# Comparing minibinder variants against Immunity protein 26

Target, Immunity protein 26: MGRKSYNEGDVFLIPMHDGRFAVCQVICALRDRFKKAFSFGVMSIQRDETVSLEDGEFLVYSYGKRKSNVIFTSPKLLKDGTWRIIGNIPLTPAKKELQVFQCAGGVYNGDEFIRMVPPEEYSQYITMGVAGFELVQNHLLEMSNDK

Starting binder: SKEEAFQFLLSHLNPEQQFVMKGMKEYADKYIGDPKEELNDLKFVLNSFAFMLNQLGIDTEELMKKIKNAKSKEELAEIIQKDAFEGLGKSFLN

The predicted pose of the binder on its target:
Amino acid sequence: MGRKSYNEGDVFLIPMHDGRFAVCQVICALRDRFKKAFSFGVMSIQRDETVSLEDGEFLVYSYGKRKSNVIFTSPKLLKDGTWRIIGNIPLTPAKKELQVFQCAGGVYNGDEFIRMVPPEEYSQYITMGVAGFELVQNHLLEMSNDK
Amino acid sequence: SKEEAFQFLLSHLNPEQQFVMKGMKEYADKYIGDPKEELNDLKFVLNSFAFMLNQLGIDTEELMKKIKNAKSKEELAEIIQKDAFEGLGKSFLN
């Protein structure tokens, strides 16, 4: 069921509150203990829903004093089609590096546990902070203002 | 006591849940009161623990919402003590 709904490298659209569309790419399609979350980057934000399927660098957002180009959120809207998948672009090696994250002191590469790290090392990694859908919208708006 | 409440919670958890819960307590005890740590960074890390506990079968959805909405480190510390360490164990009192 869920395994057919999305995969790493899938390119999808998030409709923004203001009528624009964020063109996003799945980074981690998590299947095991983290299956209630997935991660993605945002390649562009545009008015037109029609999109050429082209690779691009991920936009950056801020949360407090942190900056990141990776968002974790629930896959619910991806699975139900509200966030429409339009194709797949294999992740580049640089984008595959974004599959490494820290959660609760564990370092993971996607679903693969790597090792525990002490708290003073957490800031060396992308931290899995699962955003609700309103926070996702706020990140998208911030990214759109960064020309 | 606070220690008794925490040990009560742990006594009802499996080993993996206990490990994560102990890690959350160690992090909270060390860093929430640290003047060098910013509130939003603390929230990010503590939410990762709450999310991991959720994936391990503990209902932490309300805890995660409260962490996200905390306005100060003092409020965050109270949320972690009362809603995580004391509150998550309440389902075992019946």

All structures and binding effects here are computed predictions, not measurements.

## Variant 1: K30G and F44H

In the starting binder, the first incumbent, Lys30 grazes target Glu120, and Phe44 lies against target Tyr63, Arg66 and Gly129. Does the K30G/F44H variant show enhanced predicted affinity over the incumbent?

Prediction: No, greatly diminished. No reliable bound pose emerges. Glycine may loosen helix 2, or histidine may fit poorly on helix 3, but the effects cannot be separated.

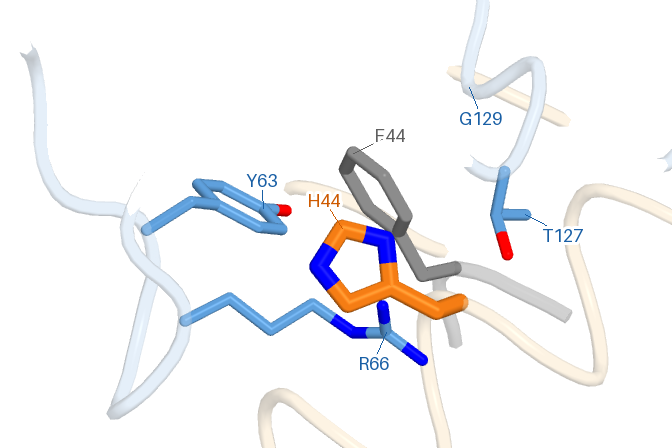
F44H overlaid on the incumbent's pose, with the old side chain gray, the new one orange and target Tyr63, Arg66, Thr127 and Gly129 blue. Each close-up shows one of several predicted models, with close polar atoms joined by dashes; the text goes by what most predictions agree on, which may be fewer bonds.

## Variant 2: E38D and F44Q

The binder's loop residue Glu38 forms a salt bridge with target Lys65, while Phe44 meets target Tyr63, Arg66 and Gly129. E38D with F44Q: good idea or bad idea for modelled binding?

Prediction: Good idea; expected affinity rises sharply, and both edits carry forward. Asp38 rests against target Gly64 and Lys65, and Gln44 against target Tyr63, Thr127 and Gly129. The backbone of binder Lys36 gains a hydrogen bond to target Lys65. Less bulk may let the surfaces settle together, though neither edit can claim the credit alone.

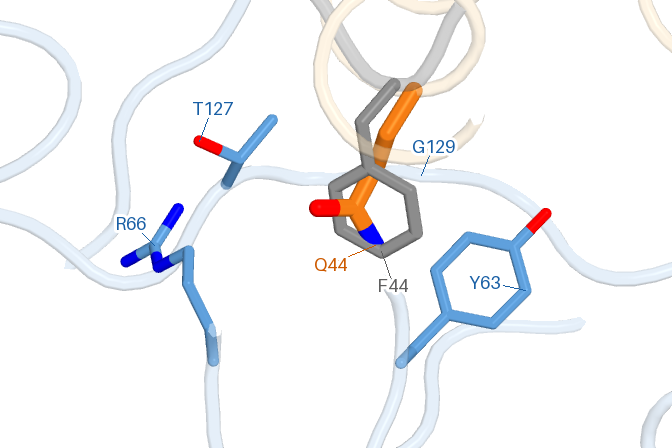
F44Q beside target Tyr63, Arg66, Thr127 and Gly129.

## Variant 3: F49I and M52Q

On binder helix 3, Phe49 touches target Ala104 and Tyr122, and Met52 reaches among target Arg33, Phe34, Cys103, Ala104 and Tyr108. How would computed binding shift if the binder took on F49I and M52Q?

Prediction: It would likely weaken greatly. The binder has no dependable placement. Losing a ring while putting an amide into a largely nonpolar patch plausibly undermines the packing.

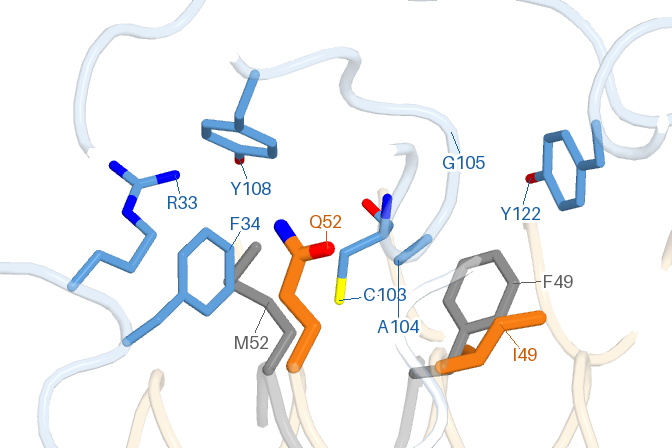
F49I and M52Q with target Arg33, Phe34, Cys103, Ala104, Tyr108 and Tyr122.

## Variant 4: Q44F and S48Q

Binder Gln44 contacts target Tyr63, Thr127 and Gly129. A helical turn along, Ser48 touches target Cys103 and hydrogen-bonds to the backbone of target Ala104. Does the Q44F/S48Q variant retain less predicted affinity than the incumbent?

Prediction: Yes, far less. Gln48 keeps serine's partners and adds a hydrogen bond to target Gln102, and Phe44 again meets target Arg66. However, binder Lys68 loses its hydrogen bond to target Val130. The larger side chains may shift the binder out of position.

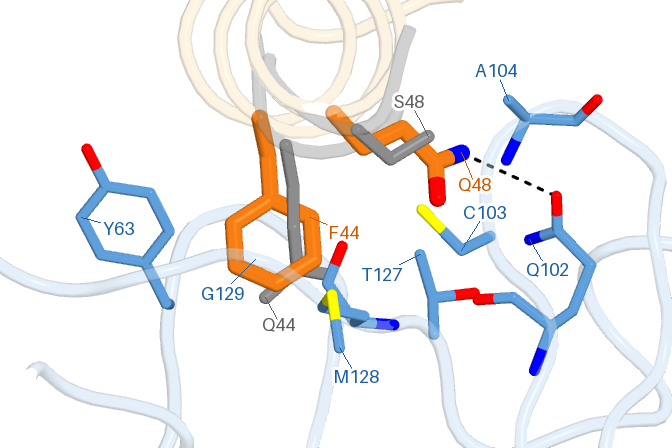
Q44F and S48Q near target Tyr63, Gln102, Cys103, Ala104 and Met128.

## Variant 5: D41H and S48F

On binder helix 3, Asp41 touches target Gly64 and hydrogen-bonds to the backbone of target Lys65, while Ser48 engages target Cys103 and Ala104. In which direction do D41H and S48F push modelled binding?

Prediction: Steeply downward. The complex has no convincing arrangement. Phenylalanine lacks serine's hydroxyl and probably crowds the site, although His41 may also contribute.

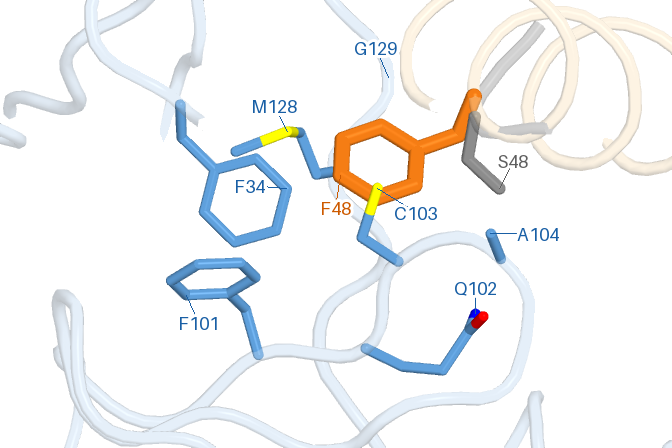
S48F overlaid on the incumbent's pose, among target Phe34, Gln102, Cys103, Ala104 and Met128.

## Variant 6: Y31F and D38N

Tyr31 on binder helix 2 leans on target Pro119, and the loop's Asp38 on target Gly64 and Lys65. Does the Y31F/D38N variant show enhanced predicted affinity over the incumbent?

Prediction: No, comparable, so the incumbent stays. Both residues keep their partners, and Phe31 also reaches target Glu120. Neither the tyrosine hydroxyl nor the aspartate charge appears essential.

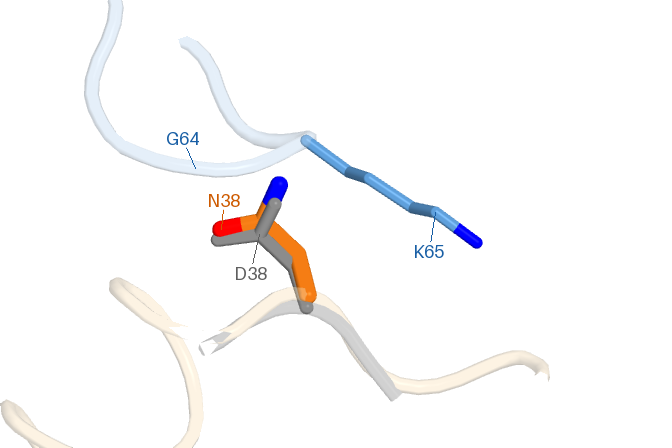
D38N next to target Gly64 and Lys65.

## Variant 7: E26D and M52I

Glu26 on binder helix 2 touches target Pro119, while Met52 spans target Arg33, Phe34, Cys103, Ala104 and Tyr108. Are E26D and M52I a good or bad idea for modelled binding?

Prediction: Bad idea; expected binding drops sharply. Asp26 makes no lasting contact, Ile52 keeps only target Arg33 and Phe34, and binder Ser48 trades its hydrogen bond to target Ala104 for one to Met128. Branched isoleucine seems to lack methionine's reach, though shortening residue 26 may also cost something.

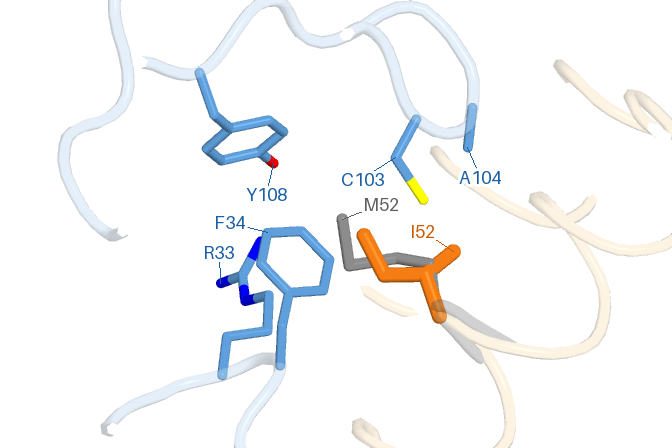
M52I among target Arg33, Phe34, Cys103, Ala104 and Tyr108.

## Variant 8: Y27W and S48L

Tyr27 on binder helix 2 meets target Tyr122, and Ser48 sits against target Cys103 and Ala104. How would computed binding shift with Y27W and S48L?

Prediction: It would likely become much weaker. No trustworthy pose results. Tryptophan's role is unclear, but the outcome fits a shortage of room at binder position 48.

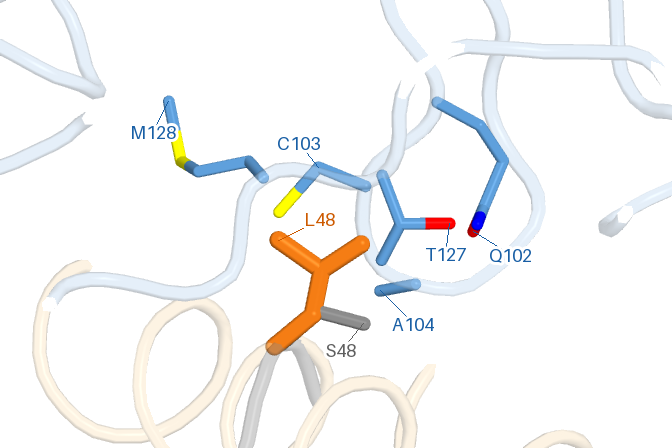
S48L overlaid on the incumbent's pose, near target Gln102, Cys103, Ala104, Thr127 and Met128.

## Variant 9: Q44F and F51M

On binder helix 3, Gln44 touches target Tyr63, Thr127 and Gly129, and Phe51 nestles among target Phe34, Lys36, Ala37, Met128 and Val130. Does the Q44F/F51M variant retain less predicted affinity than the incumbent?

Prediction: Yes, much less. Met51 holds only target Val130, suggesting that a flexible chain cannot fill the space of a broad ring. Phe44, back against target Arg66, may share the blame: as in variant 4, binder Lys68 loses its hydrogen bond.

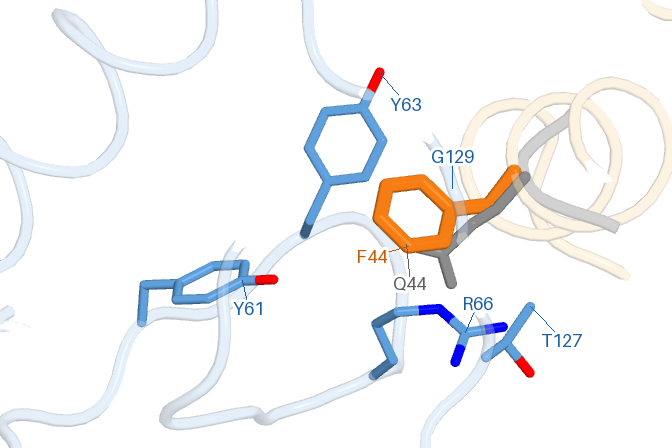
Q44F beside target Tyr61, Tyr63, Arg66, Thr127 and Gly129.

## Variant 10: Q44S and M52L

Binder Gln44 lies along target Tyr63, Thr127 and Gly129, and Met52 fills the patch around target Phe34, Cys103 and Tyr108. In which direction do Q44S and M52L push modelled binding?

Prediction: Downward. Ser44 only skims the target, while Leu52 keeps target Arg33, Phe34 and Ala104 but misses Cys103 and Tyr108. Both replacements are shorter, so looser packing is a likely cause.

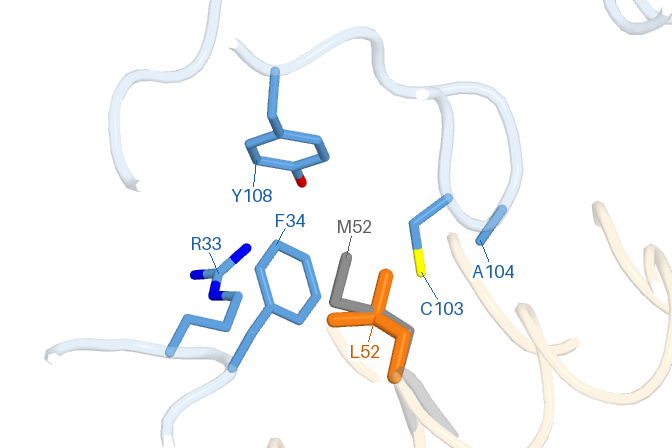
M52L among target Arg33, Phe34, Cys103, Ala104 and Tyr108.

## Variant 11: F49Y and Q55I

Binder Phe49 contacts target Ala104 and Tyr122; farther along helix 3, Gln55 contacts target Arg33 and Lys36. Does the F49Y/Q55I variant show enhanced predicted affinity over the incumbent?

Prediction: No, comparable, and the incumbent remains. Tyr49 hydrogen-bonds to target Tyr122 and Ile55 lies against target Arg33 and Phe34, but binder Met52 loses target Arg33 and Tyr108. Gains and losses may cancel.

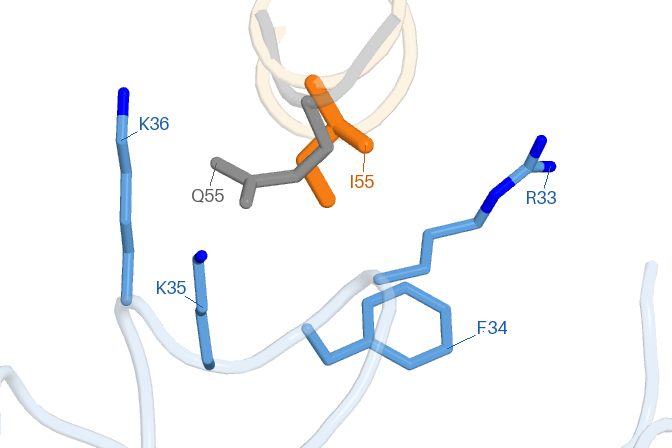
Q55I alongside target Arg33, Phe34, Lys35 and Lys36.

## Variant 12: F19R and Q44I

Phe19 on binder helix 2 rests on target Met116, and Gln44 on target Tyr63, Thr127 and Gly129. F19R with Q44I: good idea or bad idea for modelled binding?

Prediction: Neither, really. Expected binding holds steady, and the incumbent is kept. Arg19 finds no stable partner, and Ile44 touches only target Thr127. The lost contacts apparently matter little, and position 44 need not be polar.

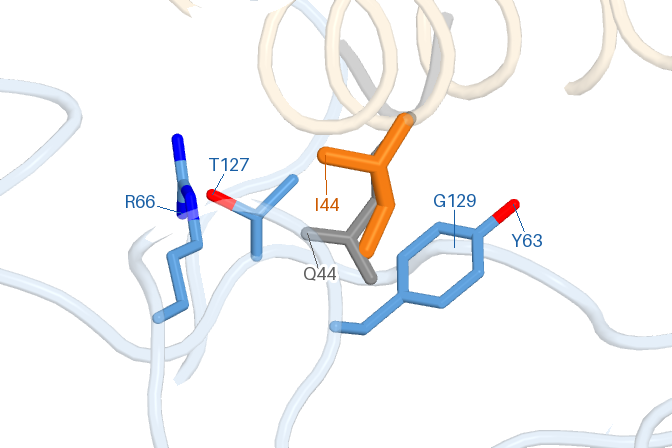
Q44I beside target Tyr63, Arg66, Thr127 and Gly129.

## Variant 13: E16D and Y27R

On binder helix 2, Glu16 forms a salt bridge with target Arg33, and Tyr27 lies against target Tyr122. How would computed binding shift if the binder took on E16D and Y27R?

Prediction: It would likely weaken a great deal. Asp16 loses the bridge, Arg27 merely brushes target Pro119 and Tyr122, and binder Tyr31 parts from that proline. A shorter acid and a missing ring probably leave helix 2 poorly anchored, in unknown shares.

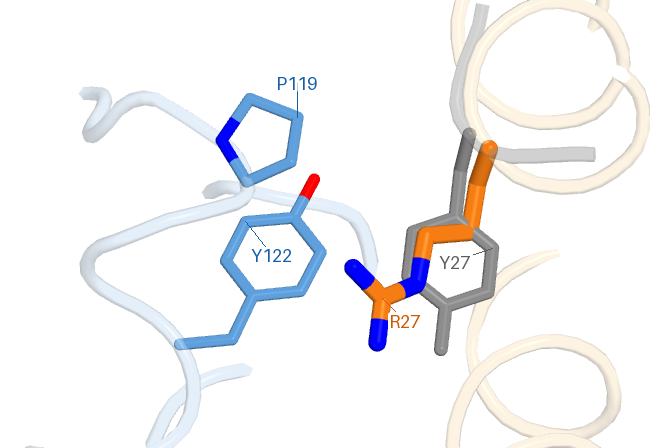
Y27R near target Pro119 and Tyr122.

## Variant 14: N40V and M52V

On binder helix 3, Asn40 touches target Tyr63, and Met52 touches target Arg33, Phe34, Cys103, Ala104 and Tyr108. Does the N40V/M52V variant retain less predicted affinity than the incumbent?

Prediction: Yes, far less. Val52 reaches only target Ala104, again suggesting that length matters here. Val40 keeps target Tyr63 and adds Gly64, but binder Asp41 loses its hold on target Gly64 and Lys65, another possible cost.

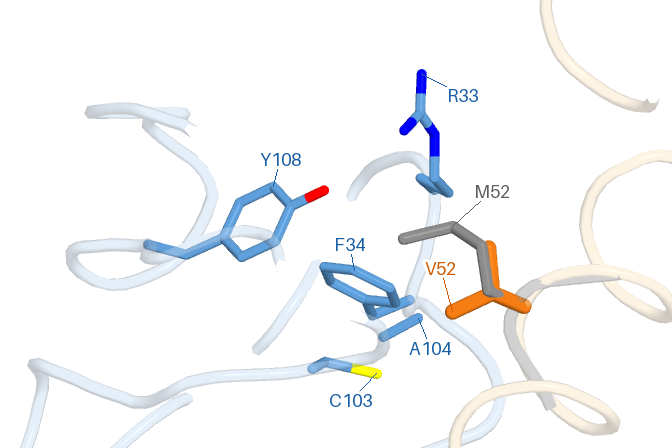
M52V among target Arg33, Phe34, Cys103, Ala104 and Tyr108.

## Variant 15: K36R and F49V

The binder's loop residue Lys36 hydrogen-bonds through its backbone to target Lys65, and Phe49 bridges target Ala104 and Tyr122. In which direction do K36R and F49V push modelled binding?

Prediction: Downward. Arg36 preserves the backbone bond, whereas Val49 falls short of target Tyr122 and binder Ser48 loses its hydrogen bond to target Ala104. The missing ring is the likelier cause, though it is not tested alone.

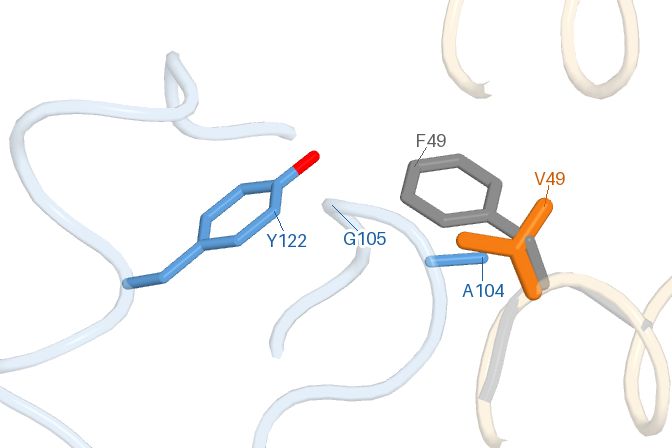
F49V with target Ala104, Gly105 and Tyr122.

## Variant 16: Q55I and K68E

Binder Gln55 touches target Arg33 and Lys36, while Lys68 on binder helix 4 hydrogen-bonds to the backbone of target Val130. Does the Q55I/K68E variant show enhanced predicted affinity over the incumbent?

Prediction: Yes, enhanced, and both edits carry forward. Ile55 offers a nonpolar surface to target Arg33 and Phe34. Glu68 hydrogen-bonds to the backbone of target Gly132, presumably at its amide NH, and touches target Leu135. Since Q55I brings no net gain in variant 11, K68E may matter more, but F49Y clouds that comparison.

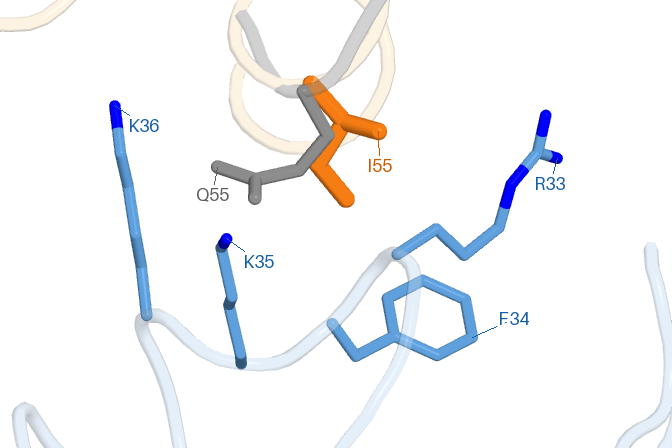
Q55I next to target Arg33, Phe34, Lys35 and Lys36.

## Variant 17: N40L and S48L

Binder Asn40 meets target Tyr63, and Ser48 engages target Cys103 and the Ala104 backbone. Are N40L and S48L a good or bad idea for modelled binding?

Prediction: Bad idea; expected binding falls steeply. The binder finds no well-defined position. Variant 8 shares S48L and fares the same way, which points to crowding at position 48 without clearing Leu40.

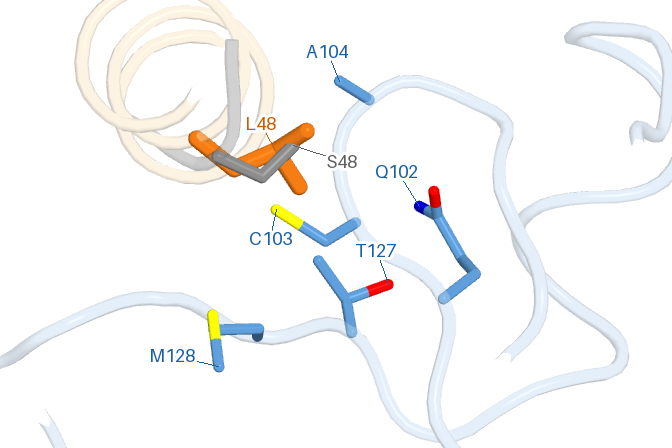
S48L near target Gln102, Cys103, Ala104, Thr127 and Met128.

## Variant 18: F51I and E68V

Binder Phe51 sits among target Phe34, Lys36, Ala37, Met128 and Val130, while binder Glu68 engages target Gly132 and Leu135. How would computed binding shift with F51I and E68V?

Prediction: It would likely weaken severely. Ile51 retains only target Val130, Val68 has no persistent contact, and binder Asn54 loses its hydrogen bond to target Lys36. Isoleucine probably underfills the ring's site, and valine's side chain cannot hydrogen-bond, so either edit could be responsible.

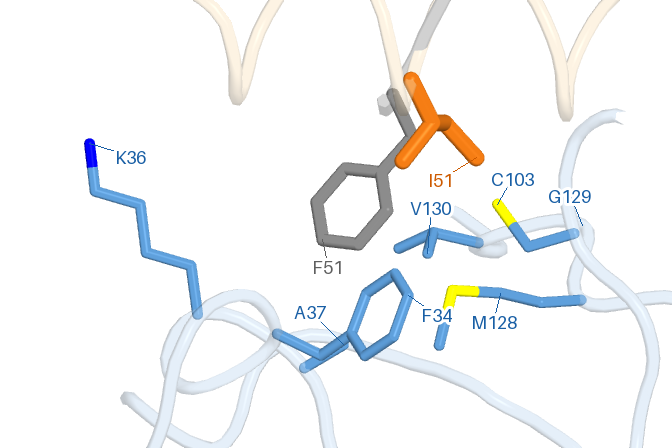
F51I among target Phe34, Lys36, Ala37, Met128 and Val130.

## What this target wants from a binder

Variant 16 is the best design overall. It carries E38D, F44Q, Q55I and K68E, has a confidently modelled interface, and is predicted to bind far better than the start.

Final binder: SKEEAFQFLLSHLNPEQQFVMKGMKEYADKYIGDPKEDLNDLKQVLNSFAFMLNILGIDTEELMKKIENAKSKEELAEIIQKDAFEGLGKSFLN

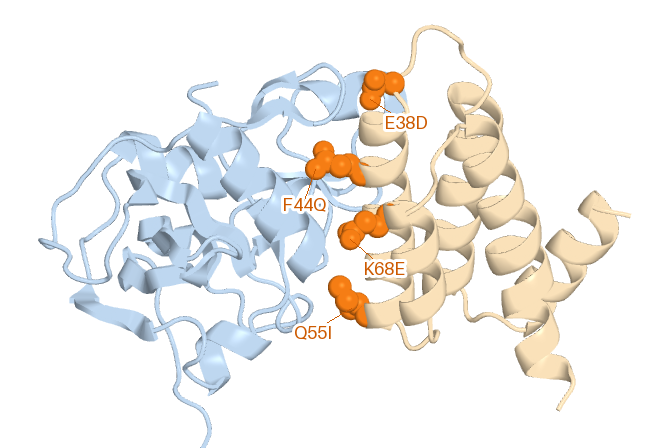
The final complex, with the target pale blue, the binder pale orange and side chains that differ from the start as orange spheres.

Because the edits come in pairs, preferences at single positions are inferences. The predictions favor an interface centered on binder helix 3: a small serine at 48 bonding to the backbone of target Ala104, an aromatic ring at 49 reaching target Tyr122, phenylalanine at 51 between target Phe34, Met128 and Val130, and a long, unbranched methionine at 52 against target Phe34, Cys103 and Ala104.

Around that core, they favor aspartate or asparagine at binder position 38, glutamine or possibly isoleucine at 44, and isoleucine at 55 together with glutamate at 68. On helix 2, Glu16 and Tyr27 appear worth keeping as a pair, while Phe19 and the Tyr31 hydroxyl seem dispensable.

The predictions argue against bulk at binder position 48, phenylalanine at 44, removing the ring at 49 or 51, and shorter, branched or polar replacements at 52.